# Fitting an antibody to a helical face of endolysin

A proline sits within a helical stretch of endolysin, with a glycine just before it and two glutamates just after. It offers a binder a small nonpolar ring to press against, right beside a patch of negative charge. Here, an antibody's variable fragment was placed over this site and mutated by a script, with each variant compared against the working design, the best one so far. All structures and binding changes came from computer predictions, and none was measured.

Target sequence: MDLNKKLVATGFAGALAAAATFIGPEEGLELKPYQDIGKVWTVCYGHTGKDVIPNKYYTQAACDALFKSDLWVSMSGVLRHTQGVTLPEPVLVSFTSFVYNVGENKFKTSTARSLLVQGKFVEACHQLPRWKFAAGLDCSVRANGCHGVWSRRLREEAYCMTGATSK

Starting antibody: VH: QVQLVQSGSELKKPGASVKVSCKASGYWFWVSDINWVRQAPGQGLEWMGWITTWLDFPTYAQGFTGRFVFSLDTSVSTAYLQISSLKAEDTAVYYCAREKFPKKKADEPPYHNFVWGQGTTVTVSS VL: DIQMTQSPSTLSASVGDRVTITCRASQSTYPILAWYQQKPGKAPKLLIYKHGSAQSGVPSRFSGSGSGTEFTLTISSLQPDDFATYYCQQELFFQMTFGQGTKLEIK

Predicted starting complex, target first:
């Protein structure tokens, strides 16, 4: 009994480690708050919210603490909305990256979430490239200055597929 | 600037153990992975796996799930590779490598750029 | 797992030659590939990332190209300093996978 609970907890810790490695480079690190393309105050590893203080210099340690919290919030959001199905780790990590970027509310109401709950992991992975817009701009168009959003969706889809098709 | 400084060369007999250290300068905790890479004499680079520093969670490549143990001492910013029951085929240079983080999010995020340790030669006589 | 296969394993060439090293990936879903140079007794040095982007300070004679499953590193005019072993490396989202290496020997 306790061993099985420890194995589940260890498996979840592995997913958090993979998520940190996946998301960190995607977000990059900025110690000084800035506004993104949508005019949203952003700092550290893509941290946003009312707690962002413009003109404050953040320490590396403060950024790492925010990242740990944001990762946990994002992964918990995926798990909360996919109860009743066990996600392969690459699927869980890819959708954690998605939720980290676009927010839990958009995932909650997405076709991708519905497909995950049905166990249709391949189809769910293929939903990720549909999320190619930022501030009303199509990020698959390089001239719009947000191509990184598009390329991230493609990397999320690719990693997701390794889990969705693994046997 | 981040540097990785590894421990010195080791000469060991079969059956012994070795522990290679990889000390990071600068801030290394939280979002940092230490990769281990092996290179046997005259052979190519072989990824052994990685350890996530903020969770102390090792992941081993296929073929490295037995006698090889990754560990950390975060109080001295040091990662370790321990090899038990040494065999002649364990003779190699062992590298640690760590990903540089990008400065901030870009339209095309940079691919992983690694900082490498200088390597540690482990020689198992016989 | 994704496999990386380099060719040739050994290449002999003279100073001034144009040389090409090929790397094939077992899957086409990862278009991101790096090239490393390694000299004896030294750690690998990044030359090309994102299959075609040169790292800062890399001489212009080094270029990378390719897509899908096939990638090339080209040295347009070989110099004595280019004697080394070259590795392709797939940049997975968080894993390193290396080709077996190409030893470039000066004839």
């Amino acid at each position: 009994m306790d061993l099985n609970k420890k194995l589940v907890a260890t498996g979840f810790a592995g997913a958090l480690a993979a998520a940190a490695t996946f998301i960190g480079p995607e977000e990059g690190l900025e110690l000084k708050p800035y506004q993104d393309i949508g005019k949203v105050w952003t700092v550290c590893y893509g941290h946003t919210g009312k707690d962002v203080i413009p003109n404050k210099y953040y320490t590396q340690a403060a950024c790492d603490a925010l990242f740990k919290s944001d990762l946990w919030v994002s992964m918990s959001g995926v798990l909360r909305h996919t109860q009743g199905v066990t996600l392969p780790e690459p699927v869980l990590v890819s959708f954690t990256s998605f939720v980290y970027n676009v927010g839990e509310n958009k995932f909650k109401t997405s076709t991708a979430r519905s497909l995950l709950v049905q166990g249709k992991f391949v189809e769910a992975c293929h939903q990720l490239p549909r999320w190619k817009f930022a501030a009303g701009l199509d990020c698959s168009v390089r001239a719009n200055g947000c191509h990184g959003v598009w390329s991230r969706r493609l990397r999320e889809e690719a990693y997701c597929m390794t889990g969705a098709t693994s046997k | 600037q981040v540097q990785l400084v590894q421990s010195g060369s080791e000469l060991k007999k079969p059956g012994a153990s070795v522990k290679v250290s990889c000390k990071a300068s600068g801030y290394w905790f939280w979002v940092s992975d230490i990769n281990w890479v092996r290179q046997a004499p005259g052979q190519g680079l072989e990824w052994m796996g990685w350890i996530t520093t903020w969770l102390d969670f090792p992941t081993y490549a296929q073929g490295f799930t037995g006698r090889f143990v990754f560990s950390l001492d975060t109080s001295v910013s040091t990662a370790y590779l321990q090899i038990s029951s040494l065999k002649a085929e364990d003779t190699a240079v062992y590298y640690c490598a760590r990903e540089k983080f990008p400065k901030k999010k870009a339209d095309e995020p940079p691919y992983h750029n690694f900082v490498w340790g200088q390597g540690t030669t482990v020689t198992v006589s016989s | 797992d994704i496999q990386m296969t380099q060719s040739p394993s050994t290449l002999s060439a003279s100073v001034g030659d144009r040389v090409t090293i090929t790397c094939r990936a077992s899957q086409s879903t990862y278009p991101i590939l790096a090239w490393y140079q390694q000299k004896p007794g030294k750690a690998p040095k990044l030359l090309i990332y994102k299959h075609g982007s040169a790292q800062s300070g890399v001489p212009s004679r080094f270029s990378g190209s390719g897509s899908g499953t096939e990638f090339t590193l080209t040295i347009s005019s070989l110099q004595p300093d280019d004697f080394a072993t070259y590795y392709c490396q797939q940049e997975l989202f968080f894993q390193m996978t290396f080709g077996q290496g190409t030893k470039l020997e000066i004839k």

Antibody residues are marked HC for heavy chain or LC for light chain, and unmarked residues belong to the target. Numbering runs sequentially along each chain.

In the starting model, the long CDR-H3 loop lay across that proline, Pro25, and its neighbors Glu26 and Glu27. CDR-H2 covered the small residues around Ala17, CDR-H1 reached Tyr45 and the helix carrying Asp64 and Phe67, and CDR-L3 leaned against Tyr159.

## Design 1: HC tyrosine 27 to leucine, HC phenylalanine 57 to methionine

Changing HC tyrosine 27 to leucine and HC phenylalanine 57 to methionine was predicted to destabilize the complex. HC Tyr27 in CDR-H1 had rested against Gln60, and HC Phe57 in CDR-H2 against Gly14. Glycine leaves backbone exposed for a flat ring to cover, so losing an aromatic there may have hurt. However, the variant could not be placed reliably, and either mutation could have been responsible. The starting antibody remained the working design.

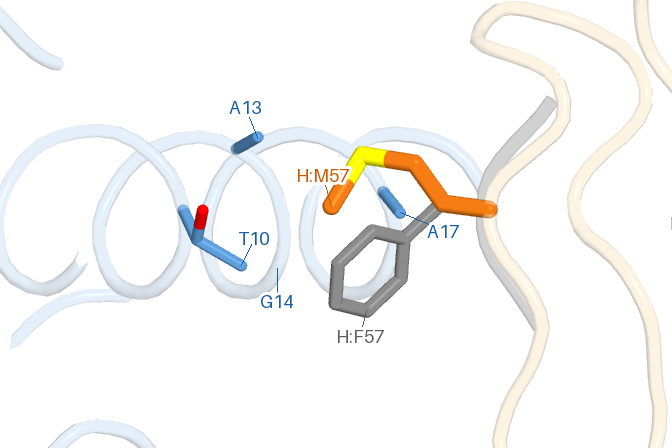
HC phenylalanine 57 to methionine, overlaid on the earlier pose, with the old side chain in gray, the new one in orange, and target Thr10, Ala13, Gly14 and Ala17 in blue. Dashes in these pictures mark polar contacts in a single prediction; the discussion ignores those that don't recur across predictions.

## Design 2: HC phenylalanine 101 to leucine, HC lysine 105 to asparagine

In CDR-H3, HC phenylalanine 101 to leucine and HC lysine 105 to asparagine destabilized the modelled complex and were discarded. HC Phe101 had spanned Gly24, Pro25 and Tyr45, while HC Lys105 formed a salt bridge with Glu27, despite lying near the positive Arg152. No dependable pose emerged, but a smaller hydrophobic surface and a missing charge were both plausible costs.

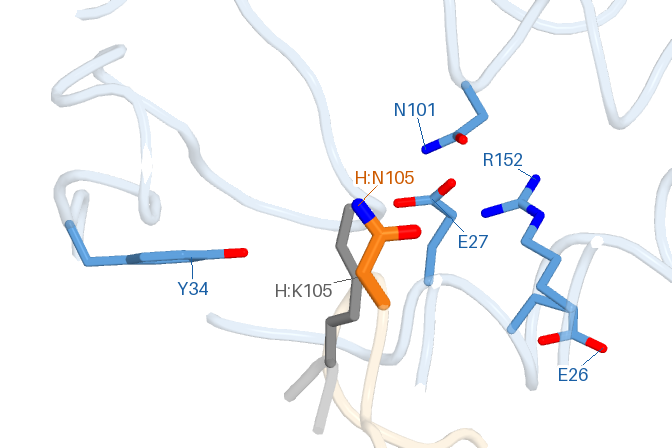
HC lysine 105 to asparagine, overlaid on the earlier pose near target Glu26, Glu27 and Arg152.

## Design 3: HC lysine 103 to arginine

On its own, HC lysine 103 to arginine was predicted to stabilize the complex, and it entered the working design. Both side chains only grazed Leu29 and Glu30, so direct contacts did not explain the gain. Elsewhere, HC Asp107 gained a hydrogen bond to the Gly148 backbone and HC Val31 met Asp64, suggesting a subtle change in how the loops were seated.

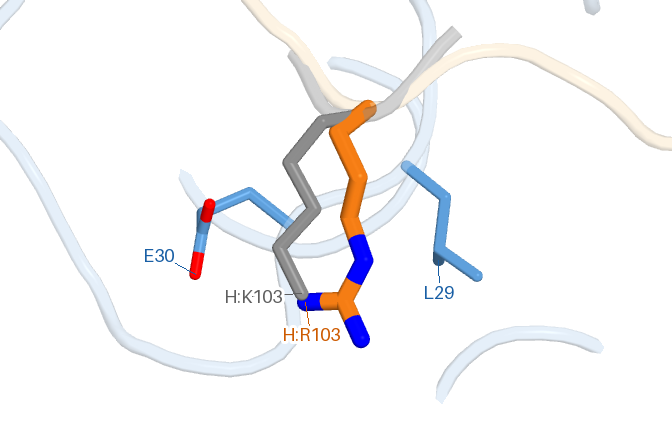
HC lysine 103 to arginine beside target Leu29 and Glu30.

## Design 4: HC lysine 104 to isoleucine, HC tyrosine 111 to methionine

Strong destabilization was predicted for HC lysine 104 to isoleucine with HC tyrosine 111 to methionine, and neither was kept. HC Lys104 had made a backbone-to-backbone hydrogen bond with Leu29, and HC Tyr111 had brushed Pro25. Isoleucine branches close to the main chain and might have distorted this part of CDR-H3, though the variant's pose was too uncertain to tell.

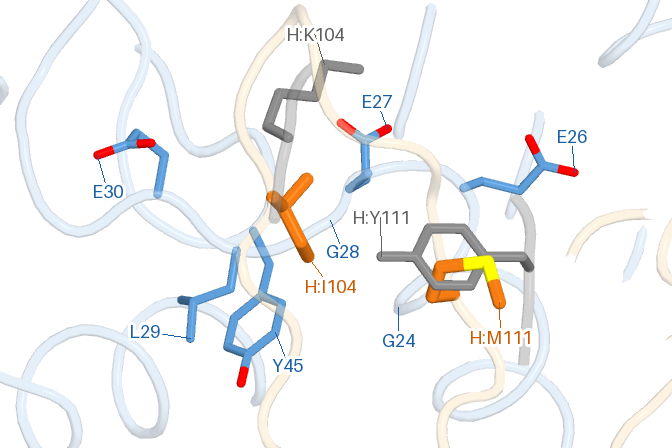
HC lysine 104 to isoleucine and HC tyrosine 111 to methionine, overlaid on the earlier pose near target Gly24, Glu26 and Leu29.

## Design 5: HC aspartate 107 to lysine, HC proline 110 to serine

Pairing HC aspartate 107 to lysine with HC proline 110 to serine greatly destabilized the predicted complex, leaving the working design unchanged. HC Asp107 had hydrogen-bonded to the backbone of His147 and Gly148, and HC Pro110 had nestled against Pro25, Glu26 and Arg155. A lysine side chain cannot accept hydrogen bonds as aspartate does, and serine lacks proline's stiffness. Without a reliable pose, both explanations remained tentative.

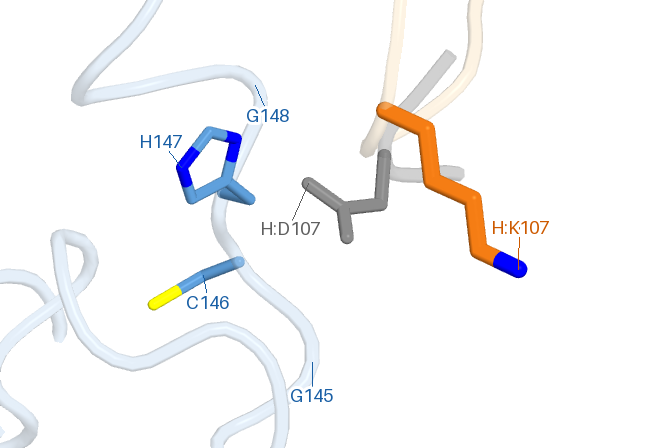
HC aspartate 107 to lysine beside target Gly145, Cys146, His147 and Gly148.

## Design 6: HC arginine 103 to lysine, HC proline 110 to isoleucine

Reverting HC arginine 103 to lysine while changing HC proline 110 to isoleucine was predicted to destabilize the complex severely, so both were dropped. The reversion, near Leu29 and Glu30, undid the earlier gain. Isoleucine kept HC position 110 nonpolar but removed the compact ring beside Pro25, which may have added to the loss. The model found no convincing placement.

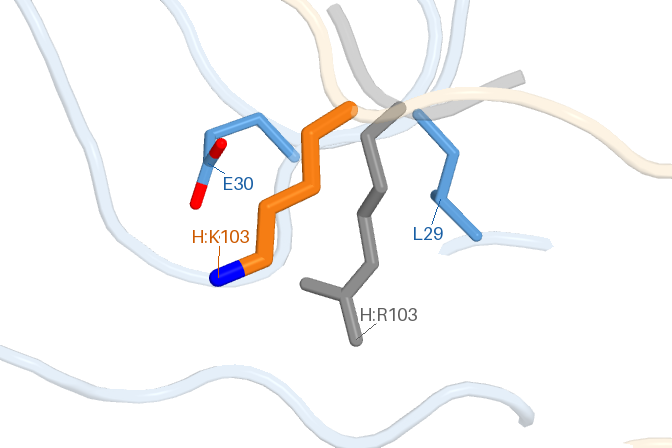
HC arginine 103 to lysine next to target Leu29 and Glu30.

## Design 7: HC tryptophan 54 to leucine, HC phenylalanine 57 to tyrosine

In CDR-H2, HC tryptophan 54 to leucine and HC phenylalanine 57 to tyrosine stabilized the modelled complex, and both were carried forward. The tryptophan had touched Leu7, Leu16, Ala20, Lys68 and Leu71, with a backbone hydrogen bond to Asn4. The smaller leucine settled against Asp64, Phe67 and Lys68. HC Tyr57 kept a ring over Ala13 and Gly14 and also reached Ala17.

Other loops adjusted: HC Val31 traded Asp64 for Tyr45, HC Asp33 pressed against Thr21, and HC Phe101 reached Gly28. Less bulk may have let the antibody sit more comfortably, although neither mutation was tested alone.

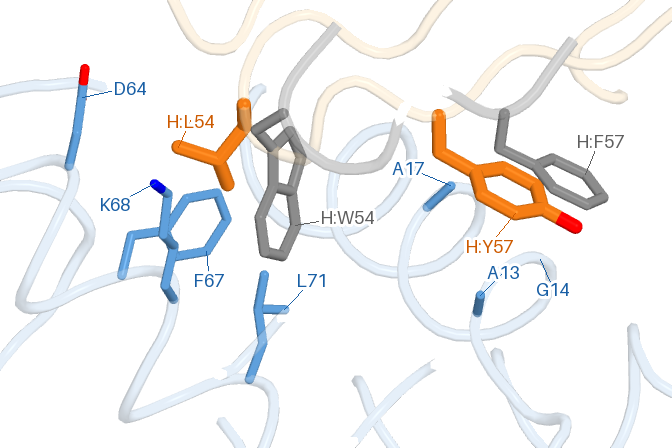
HC tryptophan 54 to leucine and HC phenylalanine 57 to tyrosine among target Ala13, Gly14, Ala17, Asp64, Phe67 and Lys68.

## Design 8: HC glutamate 108 to glycine

The single mutation HC glutamate 108 to glycine was predicted to destabilize the complex and was rejected. The glutamate had formed a salt bridge with Arg155, whereas glycine made no lasting contact. HC Trp50 gained Thr21, but HC Pro102 slipped off Pro25, and HC Asp107 lost packing against Gly148 and a backbone hydrogen bond to Ser151. Glycine probably both removed a useful charge and loosened CDR-H3.

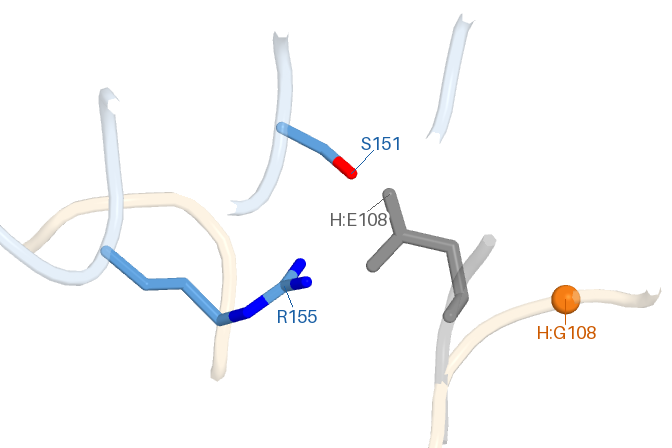
HC glutamate 108 to glycine beside target Ser151 and Arg155.

## Design 9: HC proline 110 to glycine, LC isoleucine 32 to aspartate

Together, HC proline 110 to glycine and LC isoleucine 32 to aspartate sharply destabilized the computed complex, so the working design stood. At this stage neither position touched the target steadily, before or after mutation, yet HC Phe101 lost Gly28 and Leu29. The effect was presumably indirect, arising from a floppier CDR-H3, a poorly accommodated charge in CDR-L1, or both.

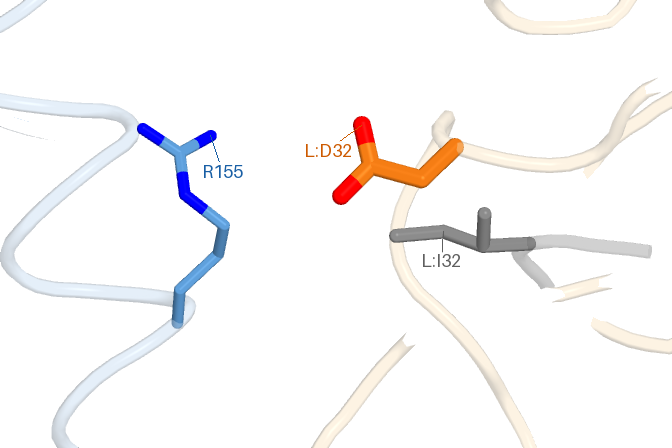
LC isoleucine 32 to aspartate, shown with target Arg155.

## Design 10: HC proline 102 to leucine, LC tyrosine 30 to leucine

With HC proline 102 to leucine and LC tyrosine 30 to leucine, the model predicted a large destabilization, and the pair was set aside. HC Pro102 had touched Pro25 and shared a backbone hydrogen bond with Leu29, and leucine kept neither interaction. In CDR-L1, a glancing contact merely moved from Arg155 to Ala158.

HC Arg103 gained a salt bridge to Glu30 and HC Pro110 met Pro25 and Glu26, but HC Lys105 lost its bridge to Glu27 and HC Asp33 its packing against Thr21. CDR-H3 seemed to have shifted, with the new contacts failing to repay the old.

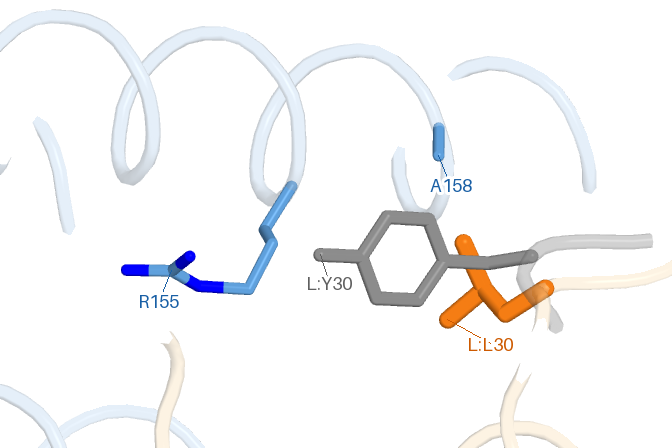
LC tyrosine 30 to leucine near target Arg155 and Ala158.

## Design 11: HC arginine 103 to asparagine, LC phenylalanine 93 to glutamate

Mutating HC arginine 103 to asparagine and LC phenylalanine 93 to glutamate was predicted to destabilize the complex greatly, and neither was retained. HC Arg103 had only skimmed Leu29 and Glu30, but LC Phe93 in CDR-L3 had covered Ala158, Tyr159 and Thr162. Burying a carboxylate on that largely nonpolar patch would likely be costly, though there was no trustworthy pose to check.

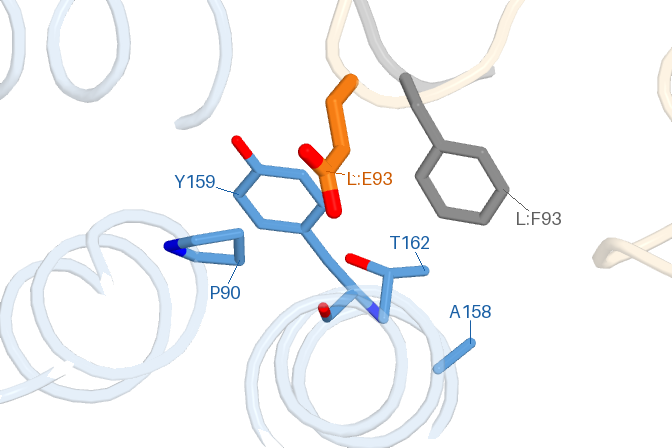
LC phenylalanine 93 to glutamate, overlaid on the earlier pose near target Ala158, Tyr159 and Thr162.

## Design 12: HC valine 31 to alanine, LC phenylalanine 93 to serine

Trimming HC valine 31 to alanine and LC phenylalanine 93 to serine heavily destabilized the modelled complex, and the working design stayed as it was. HC Val31 had fitted against Tyr45 and Phe67, so hydrophobic bulk was removed there and beside Tyr159 at once. The pose was unresolved. Both replacements of LC Phe93 had now fared badly, hinting that its ring mattered, but each came with another mutation.

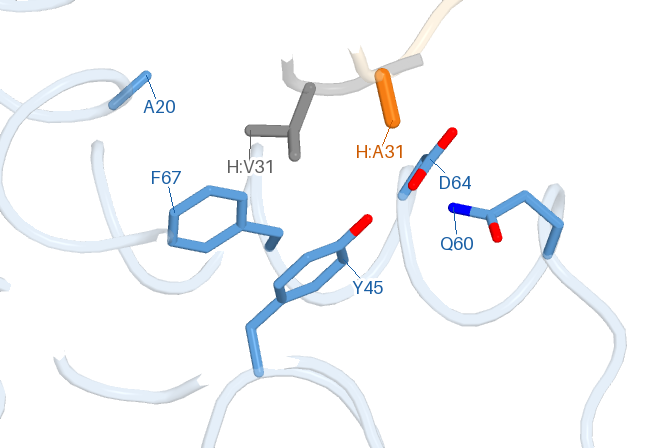
HC valine 31 to alanine, overlaid on the earlier pose near target Tyr45, Asp64 and Phe67.

## Design 13: HC aspartate 33 to proline, HC tyrosine 111 to arginine

Combining HC aspartate 33 to proline with HC tyrosine 111 to arginine was predicted to stabilize the complex, giving a new working design. In CDR-H1, proline gave up the hydrogen bond to Thr21 and only brushed that residue. In CDR-H3, arginine stayed against Pro25 but lost the tyrosine's hydrogen bond to Glu26.

The visible gains lay elsewhere: HC Leu55 met Ala13, LC Tyr30 met Tyr159, LC Leu92 met Thr162, and HC Lys105 no longer sat close to Arg152. Easing that repulsion may have helped, as may a more positive antibody surface near the target's glutamates.

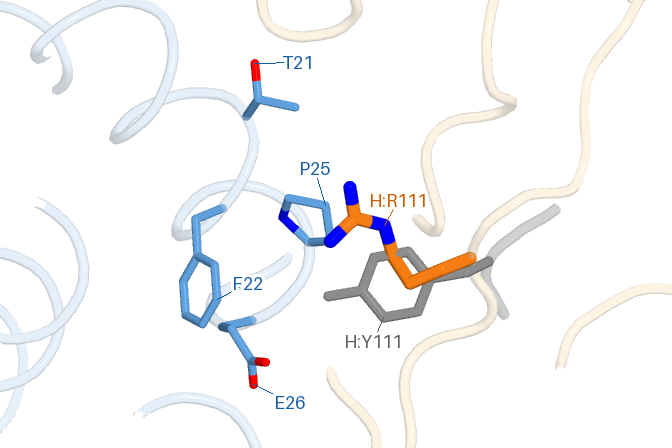
HC tyrosine 111 to arginine beside target Thr21, Phe22, Pro25 and Glu26.

## Design 14: HC tyrosine 57 to phenylalanine, LC phenylalanine 94 to proline

Changing HC tyrosine 57 to phenylalanine and LC phenylalanine 94 to proline left predicted stability essentially unchanged, so the pair was not adopted. The CDR-H2 ring still covered Ala13 and Gly14, exchanging Val8 for Ala17. In CDR-L3, proline kept Tyr159 but released Ala18, Thr21 and Phe22. HC Leu55 lost Leu7 and Ala13, HC Pro33 closed on Thr21, and LC Tyr30 moved from Ala158 to Leu154 and Arg155. Gains and losses apparently balanced.

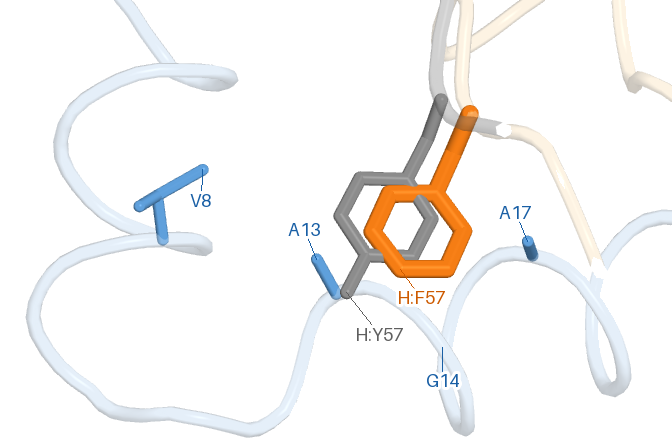
HC tyrosine 57 to phenylalanine near target Val8, Ala13, Gly14 and Ala17.

## Design 15: HC tryptophan 30 to serine, LC phenylalanine 94 to proline

HC tryptophan 30 to serine, joined by LC phenylalanine 94 to proline, was predicted to stabilize the complex, and both were kept. In CDR-H1, the tryptophan had simply leaned on Asp64, whereas serine hydrogen-bonded to it. LC Pro94 held Thr21 and Tyr159 while giving up Ala18 and Phe22. HC Pro33 settled onto Thr21, HC Leu55 exchanged Ala13 for Lys68, and LC Ile2 reached Thr162, although LC Tyr30 left Ala158 and Tyr159.

A hydroxyl is a natural partner for a carboxylate, which offered a plausible explanation, but neither mutation was tested in isolation.

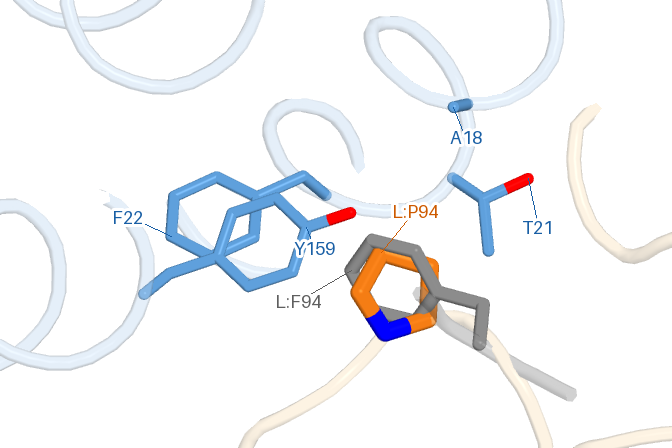
LC phenylalanine 94 to proline beside target Ala18, Thr21, Phe22 and Tyr159.

## The resulting antibody

Design 15 was the best overall, with a confidently modelled interface and a complex predicted to be far more stable than the starting one. Its new residues were HC Ser30, HC Pro33, HC Leu54, HC Tyr57, HC Arg103, HC Arg111 and LC Pro94.

Final sequence: VH: QVQLVQSGSELKKPGASVKVSCKASGYWFSVSPINWVRQAPGQGLEWMGWITTLLDYPTYAQGFTGRFVFSLDTSVSTAYLQISSLKAEDTAVYYCAREKFPRKKADEPPRHNFVWGQGTTVTVSS VL: DIQMTQSPSTLSASVGDRVTITCRASQSTYPILAWYQQKPGKAPKLLIYKHGSAQSGVPSRFSGSGSGTEFTLTISSLQPDDFATYYCQQELFPQMTFGQGTKLEIK

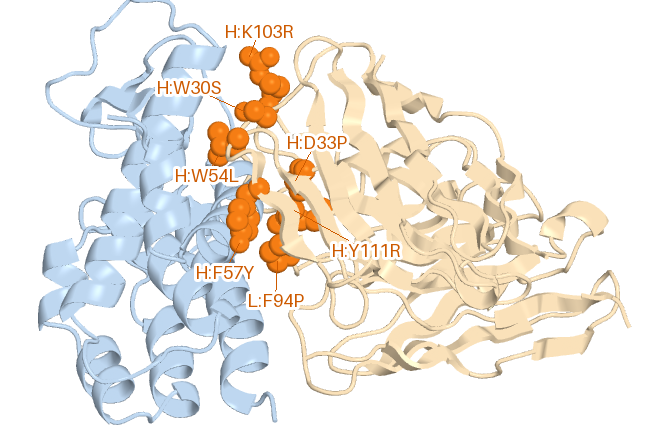
The whole final complex, with the target in pale blue, the antibody in pale orange, and side chains that differ from the start as orange spheres.

## What this endolysin wants from a binder

The predictions favored a CDR-H3 that surrounded Pro25 with nonpolar surface, including the rings of HC Phe101, HC Pro102 and HC Pro109, and matched the polar groups nearby. That meant a positive HC Lys105 for Glu27, a negative HC Glu108 for Arg155, and a hydrogen-bond acceptor, HC Asp107, for the Gly148 backbone. Only the preferences for HC Glu108 over glycine and HC Arg103 over lysine rested on single mutations.

Around that center, the favored designs placed an aromatic ring at HC 57 over Ala13 and Gly14, medium-sized hydrophobic residues at HC 31 and HC 54 against Phe67, and a phenylalanine at LC 93 against Tyr159. The best also offered Asp64 a small hydrogen-bond donor at HC 30 and laid HC Arg111 against Pro25 and the Thr21 backbone. The tryptophans at HC 30 and HC 54 appeared dispensable.

The predictions argued against removing the salt-bridging charges, reversing the charge at HC 107, or making LC 93 polar. They also disfavored every design that replaced HC Pro102 or HC Pro110, suggesting that residues which shape this loop are worth preserving even when they do not steadily touch the target.